Designing a nanobody against a Mycoplasmopsis cynos SIS domain-containing protein

The target is the SIS domain-containing protein of Mycoplasmopsis cynos: MVRGFGSSGRIIAELAANLKKIGIDAIFESDFHTMCPLLGTLEKDDVIICLTKELRNLEILFALNKAKEYQVKTVVITSNNENVLCDLIDIKFLYRRVTDVNKLVPIGSKISHLVLLDYLFEYIANSNPIYQKKLAKAYKVLNDWPLFLKNNI

The starting nanobody, numbered sequentially along its chain, is: QVQLQESGGGLVQAGGSLRLSCAASGRTDDIAAMGWFRQAPGKEREFVAAILWRSGRTNYADSVKGRFTISRDNAKNTVYLQMNSLKPEDTAVYYCAAVLITKYFEIYIYWGQGTQVTVSS

This is the structural model for those sequences.
Amino acid sequence: MVRGFGSSGRIIAELAANLKKIGIDAIFESDFHTMCPLLGTLEKDDVIICLTKELRNLEILFALNKAKEYQVKTVVITSNNENVLCDLIDIKFLYRRVTDVNKLVPIGSKISHLVLLDYLFEYIANSNPIYQKKLAKAYKVLNDWPLFLKNNI
Amino acid sequence: QVQLQESGGGLVQAGGSLRLSCAASGRTDDIAAMGWFRQAPGKEREFVAAILWRSGRTNYADSVKGRFTISRDNAKNTVYLQMNSLKPEDTAVYYCAAVLITKYFEIYIYWGQGTQVTVSS
Repeated sequence: MVRGFGSSGRIIAELAANLKKIGIDAIFESDFHTMCPLLGTLEKDDVIICLTKELRNLEILFALNKAKEYQVKTVVITSNNENVLCDLIDIKFLYRRVTDVNKLVPIGSKISHLVLLDYLFEYIANSNPIYQKKLAKAYKVLNDWPLFLKNNI
Repeated sequence: QVQLQESGGGLVQAGGSLRLSCAASGRTDDIAAMGWFRQAPGKEREFVAAILWRSGRTNYADSVKGRFTISRDNAKNTVYLQMNSLKPEDTAVYYCAAVLITKYFEIYIYWGQGTQVTVSS
């Protein structure tokens, strides 16, 4: 099971949609108060993904502590390069923000987001052998669809 | 540091084709994706296409889908953009981009200098 929250709704929704295609239960919320009760649904070896610019608010600290209490894997995506909360974070993705007005690479440039989505999907899919089997079955169904069309045209 | 060398730009008539190349050199071990952006005069730089380095999965802007094909040669750390059925609105400076993820999970983006593509009517 994957749970996530943060401000980047399109990226998080795209990841959740891809995970659902392979039968992974994924819920992403943009608001902590909406996600907070769902922290109680976490089980061992689930994954929580926090997308946040800063690692300084009590909501993030609370979520990470609950994740560790339940033996849940913690992934944080942030621009904060400080070495804080390191005991609570299993994987920290540090993206660089370009604030130089002469080279404007906005947070969430398309190619950087594609890389992040691909890496997160691979991380989750490889975290449990069951997900690998579901992935293989999903690809088989996708490959069977063109054959079905040929046989019924 | 990663250096990106672009080539293949030029002048072509509408309906024609061009193939862009971009070779990466320097510290290339952490390349996670390469791709292309373009910037027409007076407009913001826009995404064109990307290829994820390990999986080979591709992504295209809607405006080029079906006409452009991105591919890679991992051994040469080179990305290619085959541009077919070119239109005057494809006229822009095309920039190669490389995204790296280090073993410390840091994400960097590097840019080439750009190559001019001009599509005449």

All structures and binding effects described here are computed predictions, not measurements.

If we introduce Asn59Trp and Phe105Leu, should we expect the binder to improve? No, expect a decline. In the starting nanobody, our first parent, Asn59 rests against target Leu114, and Phe105 in CDR3 lies against target Ile91, Phe93 and Tyr119. The new design cannot be placed reliably, so its contacts offer no explanation.

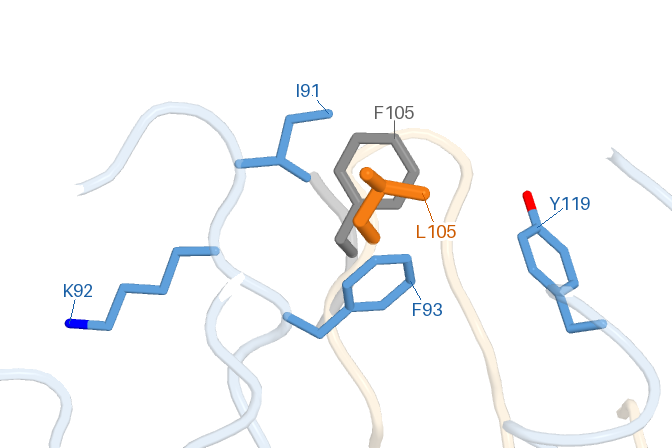
Phe105Leu is shown with the old side chain gray, the new one orange, and target Ile91, Lys92, Phe93 and Tyr119 blue. Throughout, dashed lines are the polar contacts of just the one model drawn; the text follows the consensus of the predictions, so the two can differ.

If Met34Phe and Leu52Tyr go into the binder, is the complex more or less stable? It is predicted to be far less stable, with no dependable binding arrangement. In the parent, Met34 only grazes target Ile111, while Leu52 in CDR2 fits against target Leu114, Val115 and Asp118. Either new ring may be too bulky.

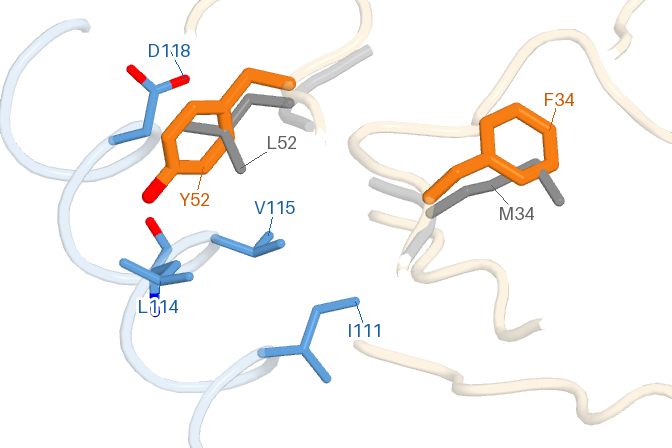
Leu52Tyr and Met34Phe appear with target Ile111, Leu114, Val115 and Asp118.

Does the design with Gly35Ser and Ser55Gly retain less affinity than the parent? Yes, it is predicted to retain less. Ser35 in CDR1 makes fuller contact with target Ile111, while position 55 loses its faint touch on target Asp118. A hydroxyl against a hydrophobic side chain may be costly, or glycine may loosen CDR2.

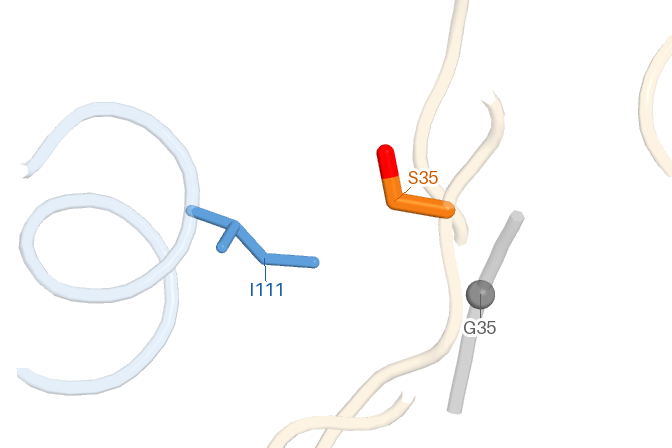
Gly35Ser appears with target Ile111.

Does the design with Ala32Val and Ile109Val retain, exceed or fall short of the parent's binding? It falls far short in the prediction. The parent's Ala32 sits on target Val115, and its Ile109 skims target Ser109 and Ser112. Valine may crowd position 32, but there is no trustworthy complex to confirm it.

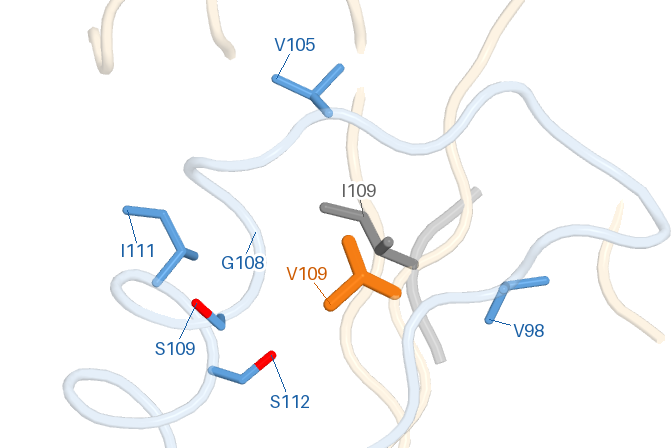
Ile109Val appears with target Val98, Ser109, Ile111 and Ser112.

Should we expect Arg54Tyr and Tyr108Leu to improve the binder? No, expect no meaningful change. Position 54 in CDR2 trades its salt bridge with target Glu122 for packing there and a backbone hydrogen bond to target Asp118, which binder Ser55 now also bonds. Position 108 lets go of target Arg96, and some packing elsewhere disappears. Gains and losses plausibly cancel.

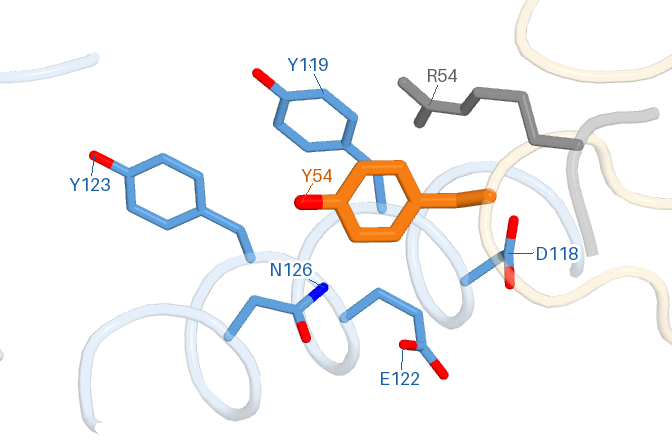
Arg54Tyr appears with target Asp118, Tyr119 and Glu122.

With Arg54Leu and Phe105Leu, is the complex more or less stable? It is modelled as about equally stable. Leu54 leans on target Glu122 in place of the salt bridge, and binder Ser55 gains hydrogen bonds to target Asp118. Leu105 still meets target Phe93 and Tyr119 and keeps the backbone hydrogen bond with target Leu94. This tolerance casts suspicion on Asn59Trp in the first design.

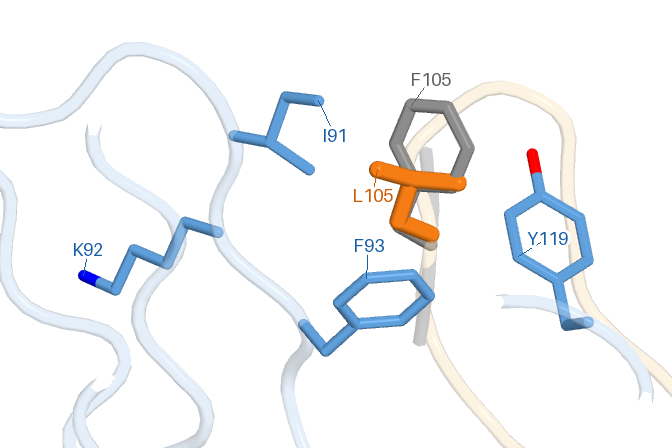
Phe105Leu appears with target Ile91, Lys92, Phe93 and Tyr119.

Does the design with Ser55Asp and Phe105Tyr retain less affinity than the parent? No, it is predicted to hold more, and it becomes the new parent. Tyr105 keeps the ring's contacts with target Ile91 and Phe93 and the backbone bond to Leu94. Asp55 sits near target Asp118, normally an unfavorable pairing, but binder Arg54 now bridges both Asp118 and Glu122. That added bridge may outweigh the repulsion, though neither edit can take the credit alone.

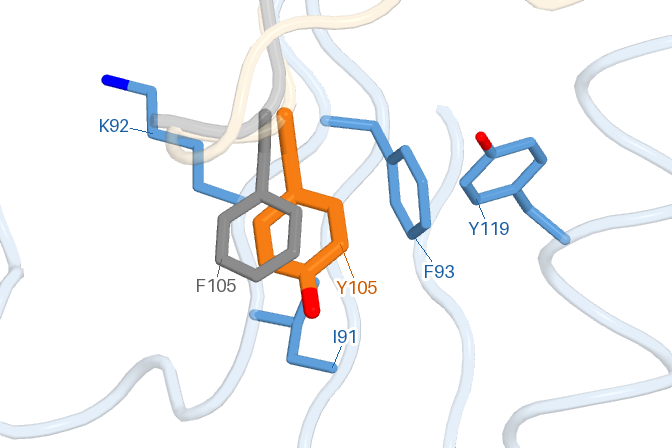
Phe105Tyr appears with target Ile91, Lys92, Phe93 and Tyr119.

With Arg54Tyr and Val99Ile, does binding match, exceed or fall short of the new parent's? Predicted binding falls far short, and no convincing complex emerges. Tyrosine cannot supply Arg54's two salt bridges, and isoleucine enlarges a CDR3 residue seated on target Ile111 and Val115. Since Arg54Tyr is tolerated in an earlier design, crowding at 99 is a reasonable suspect.

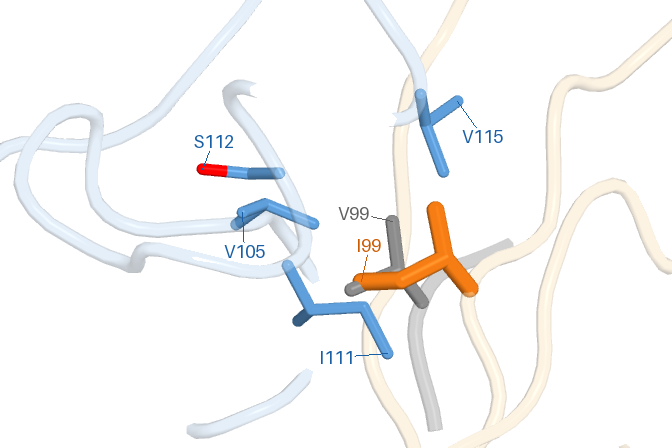
Val99Ile appears with target Val105, Ile111, Ser112 and Val115.

If we introduce Leu52Val and Arg57Ser, should the binder improve? No, a decline is expected. The shorter Val52 still reaches target Asp118 but loses Leu114 and Val115, and Ser57 gives up the salt bridge to Asp118. CDR2 thus sheds both hydrophobic and charged contacts with this helix, and either loss could matter.

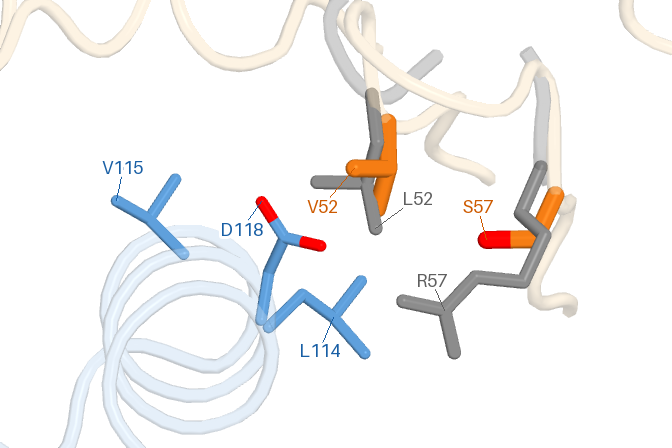
Leu52Val and Arg57Ser appear with target Leu114, Val115 and Asp118.

Do Leu52Tyr and Tyr105Thr make the complex more or less stable? They make it much less stable in the prediction. Tyr52 keeps leucine's contacts, and both new residues add hydrogen bonds to the target backbone. However, Thr105 no longer covers target Ile91, and binder Arg54 loses its bridge to target Glu122. The extra hydrogen bonds apparently cannot compensate.

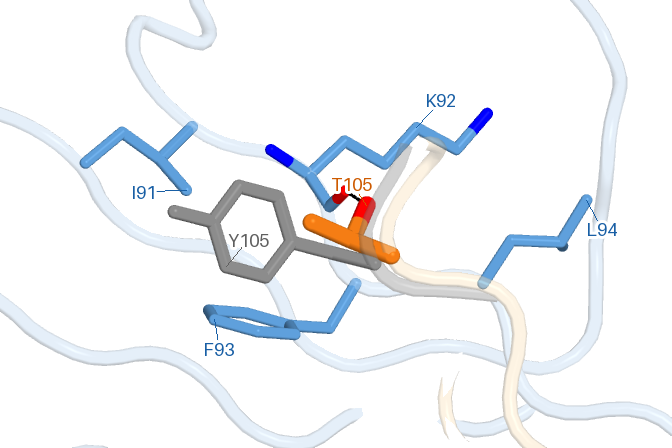
Tyr105Thr appears with target Ile91, Lys92, Phe93 and Leu94.

Does the design with Arg54Ser and Ala97Gly hold less affinity than the parent? Yes, its computed affinity is lower. Ser54 offers a hydrogen bond to target Asp118 where arginine bridges both Asp118 and Glu122. Gly97 loses a light touch on target Ile111, and binder Ala33 also slips off that residue. Either smaller replacement may leave too little contact.

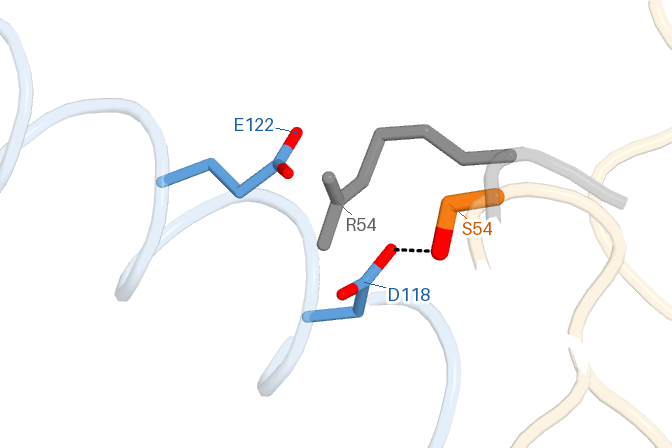
Arg54Ser appears with target Asp118 and Glu122.

Does the design with Ile101Leu and Ile109Glu retain, exceed or fall short of the parent's binding? It is predicted to exceed it, and both edits pass into the next parent. Leu101 keeps target Phe93 and Tyr119 and adds Val115. Where Ile109 merely brushes the surface, Glu109 hydrogen bonds to target Ser112 and to the side chain and backbone of target Ser109. A carboxylate suits these donors, though both edits may contribute.

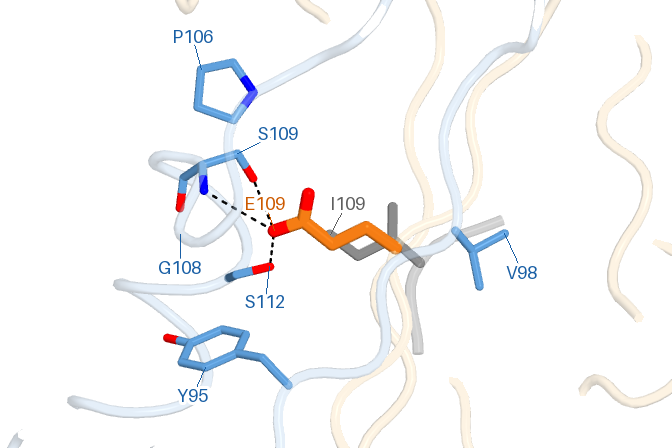
Ile109Glu appears with target Tyr95, Gly108, Ser109 and Ser112.

Should we expect an improvement from Leu101Arg and Glu106Arg? No, expect a steep decline, with no reliable placement on the target. The first edit puts a charge where leucine meets target Phe93, Val115 and Tyr119. The second replaces the salt-bridge partner of target Arg96 with a like charge. Both are plausible causes.

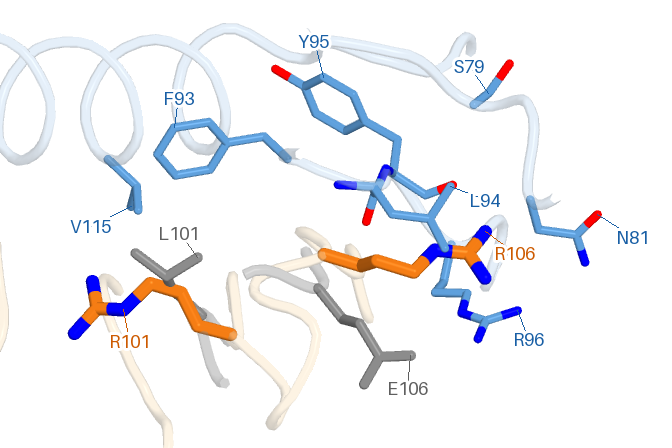
Leu101Arg and Glu106Arg are laid onto the parent's pose, with target Phe93, Leu94, Arg96 and Val115.

If Arg57Gly and Leu101Phe go in, is the complex more or less stable? It is expected to be less stable. Phe101 meets the same target residues as leucine, although binder Tyr105 loses touch with target Tyr119. Gly57 forfeits the bridge to target Asp118. This second decline without Arg57 suggests that the bridge matters, though neither design isolates it.

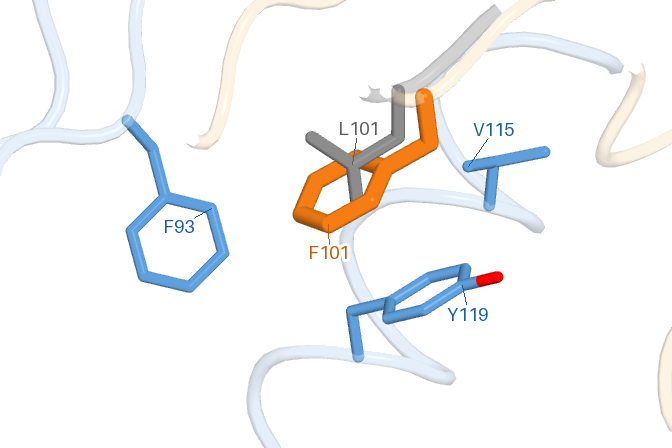
Leu101Phe appears with target Phe93, Val115 and Tyr119.

Does the design with Tyr105Phe and Glu109Ile retain less affinity than the parent? Yes, the prediction is that it retains less. Both edits restore starting residues. Phe105 makes the same contacts as tyrosine, whereas Ile109 loses the hydrogen bonds to target Ser109 and Ser112, making position 109 the likelier cause.

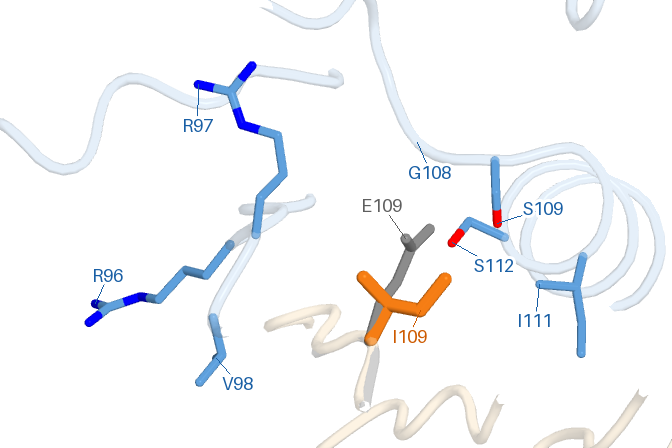
Glu109Ile appears with target Arg96, Val98, Ser109 and Ser112.

With Arg54Leu and Glu109Asp, does the design retain, exceed or fall short of the parent's binding? It roughly retains the predicted binding, and the parent stays. Leu54 lies against target Asp118 and Glu122 without salt bridges, and the shorter Asp109 still bonds to target Ser109. Packing at 54 and a carboxylate at 109 seem sufficient.

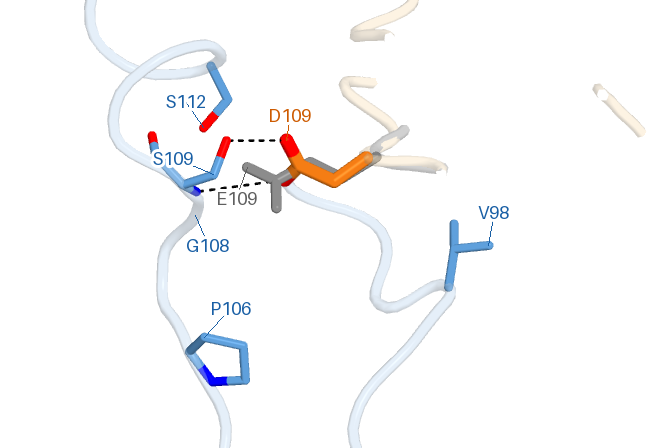
Glu109Asp appears with target Gly108, Ser109 and Ser112.

If we introduce Arg57Tyr and Val99Arg, should we expect improvement? No, expect a large decline. Tyrosine removes the charge facing target Asp118, and a long, charged arginine replaces a valine tucked against target Ile111, Ser112 and Val115. Either could be disruptive, but the modelled complex is too uncertain to tell.

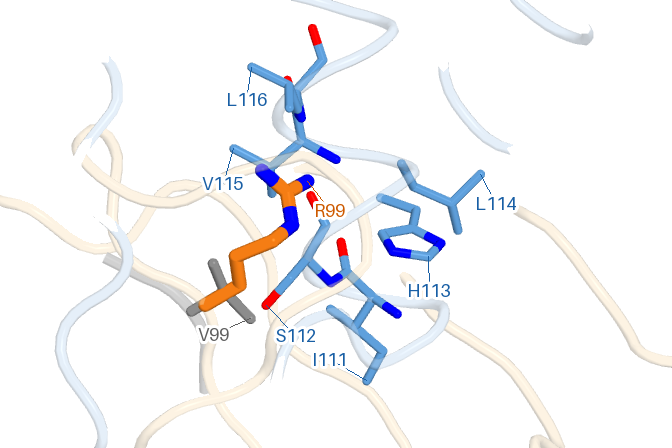
Val99Arg is laid onto the parent's pose, with target Ile111, Ser112 and Val115.

Do Val99Tyr and Tyr110Arg leave the complex more or less stable? It is computed to be far less stable. Tyr99 gains target Val105 and a hydrogen bond to target Ser109 but leaves Val115, while position 110 loses its hold on target Val98. Binder Glu106 and Ile107 also lose their bonds to target Arg96, suggesting that CDR3 is displaced.

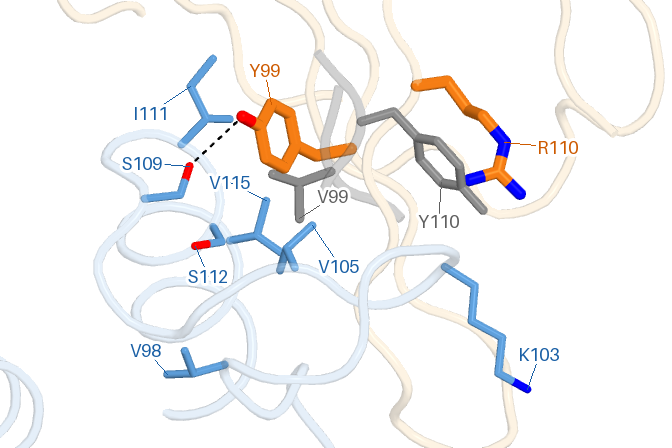
Val99Tyr and Tyr110Arg appear with target Val98, Val105, Ser109 and Val115.

The best design carries Ser55Asp, Ile101Leu, Phe105Tyr and Ile109Glu, and is predicted to bind far better than the start: QVQLQESGGGLVQAGGSLRLSCAASGRTDDIAAMGWFRQAPGKEREFVAAILWRDGRTNYADSVKGRFTISRDNAKNTVYLQMNSLKPEDTAVYYCAAVLLTKYYEIYEYWGQGTQVTVSS

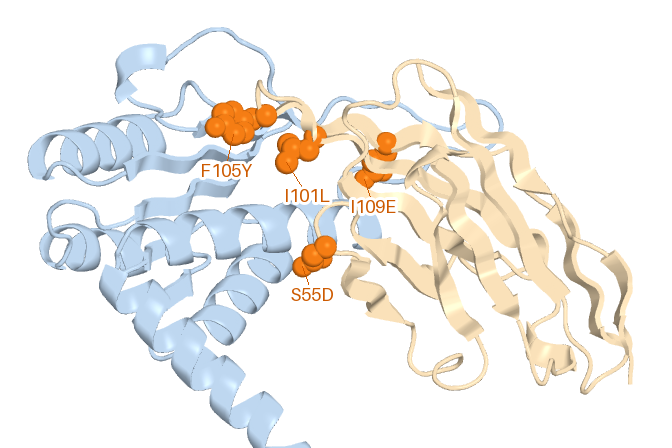
The final complex shows the target in pale blue and the binder in pale orange, with the changed side chains as orange spheres.

What does this target want from a binder? The predictions favor hydrophobic cover for its helix at Ile111, Leu114 and Val115, including a compact Val99 and leucines at binder positions 52 and 101. Beside target Asp118 and Glu122, they favor Arg57 and a residue at 54 long enough to reach Glu122, whether charged or not.

Along the target's strand, they favor an aromatic ring at binder position 105, though leucine appears tolerable, with backbone bonds from 105 and 107 to target Leu94. They also favor binder Glu106 facing target Arg96 and a carboxylate at 109 facing target Ser109. Since the edits come in pairs, the warnings are inferences: avoid enlarging binder positions 32, 59 or 99, resizing Leu52, removing Arg57, or placing positive charge at 101 and 106.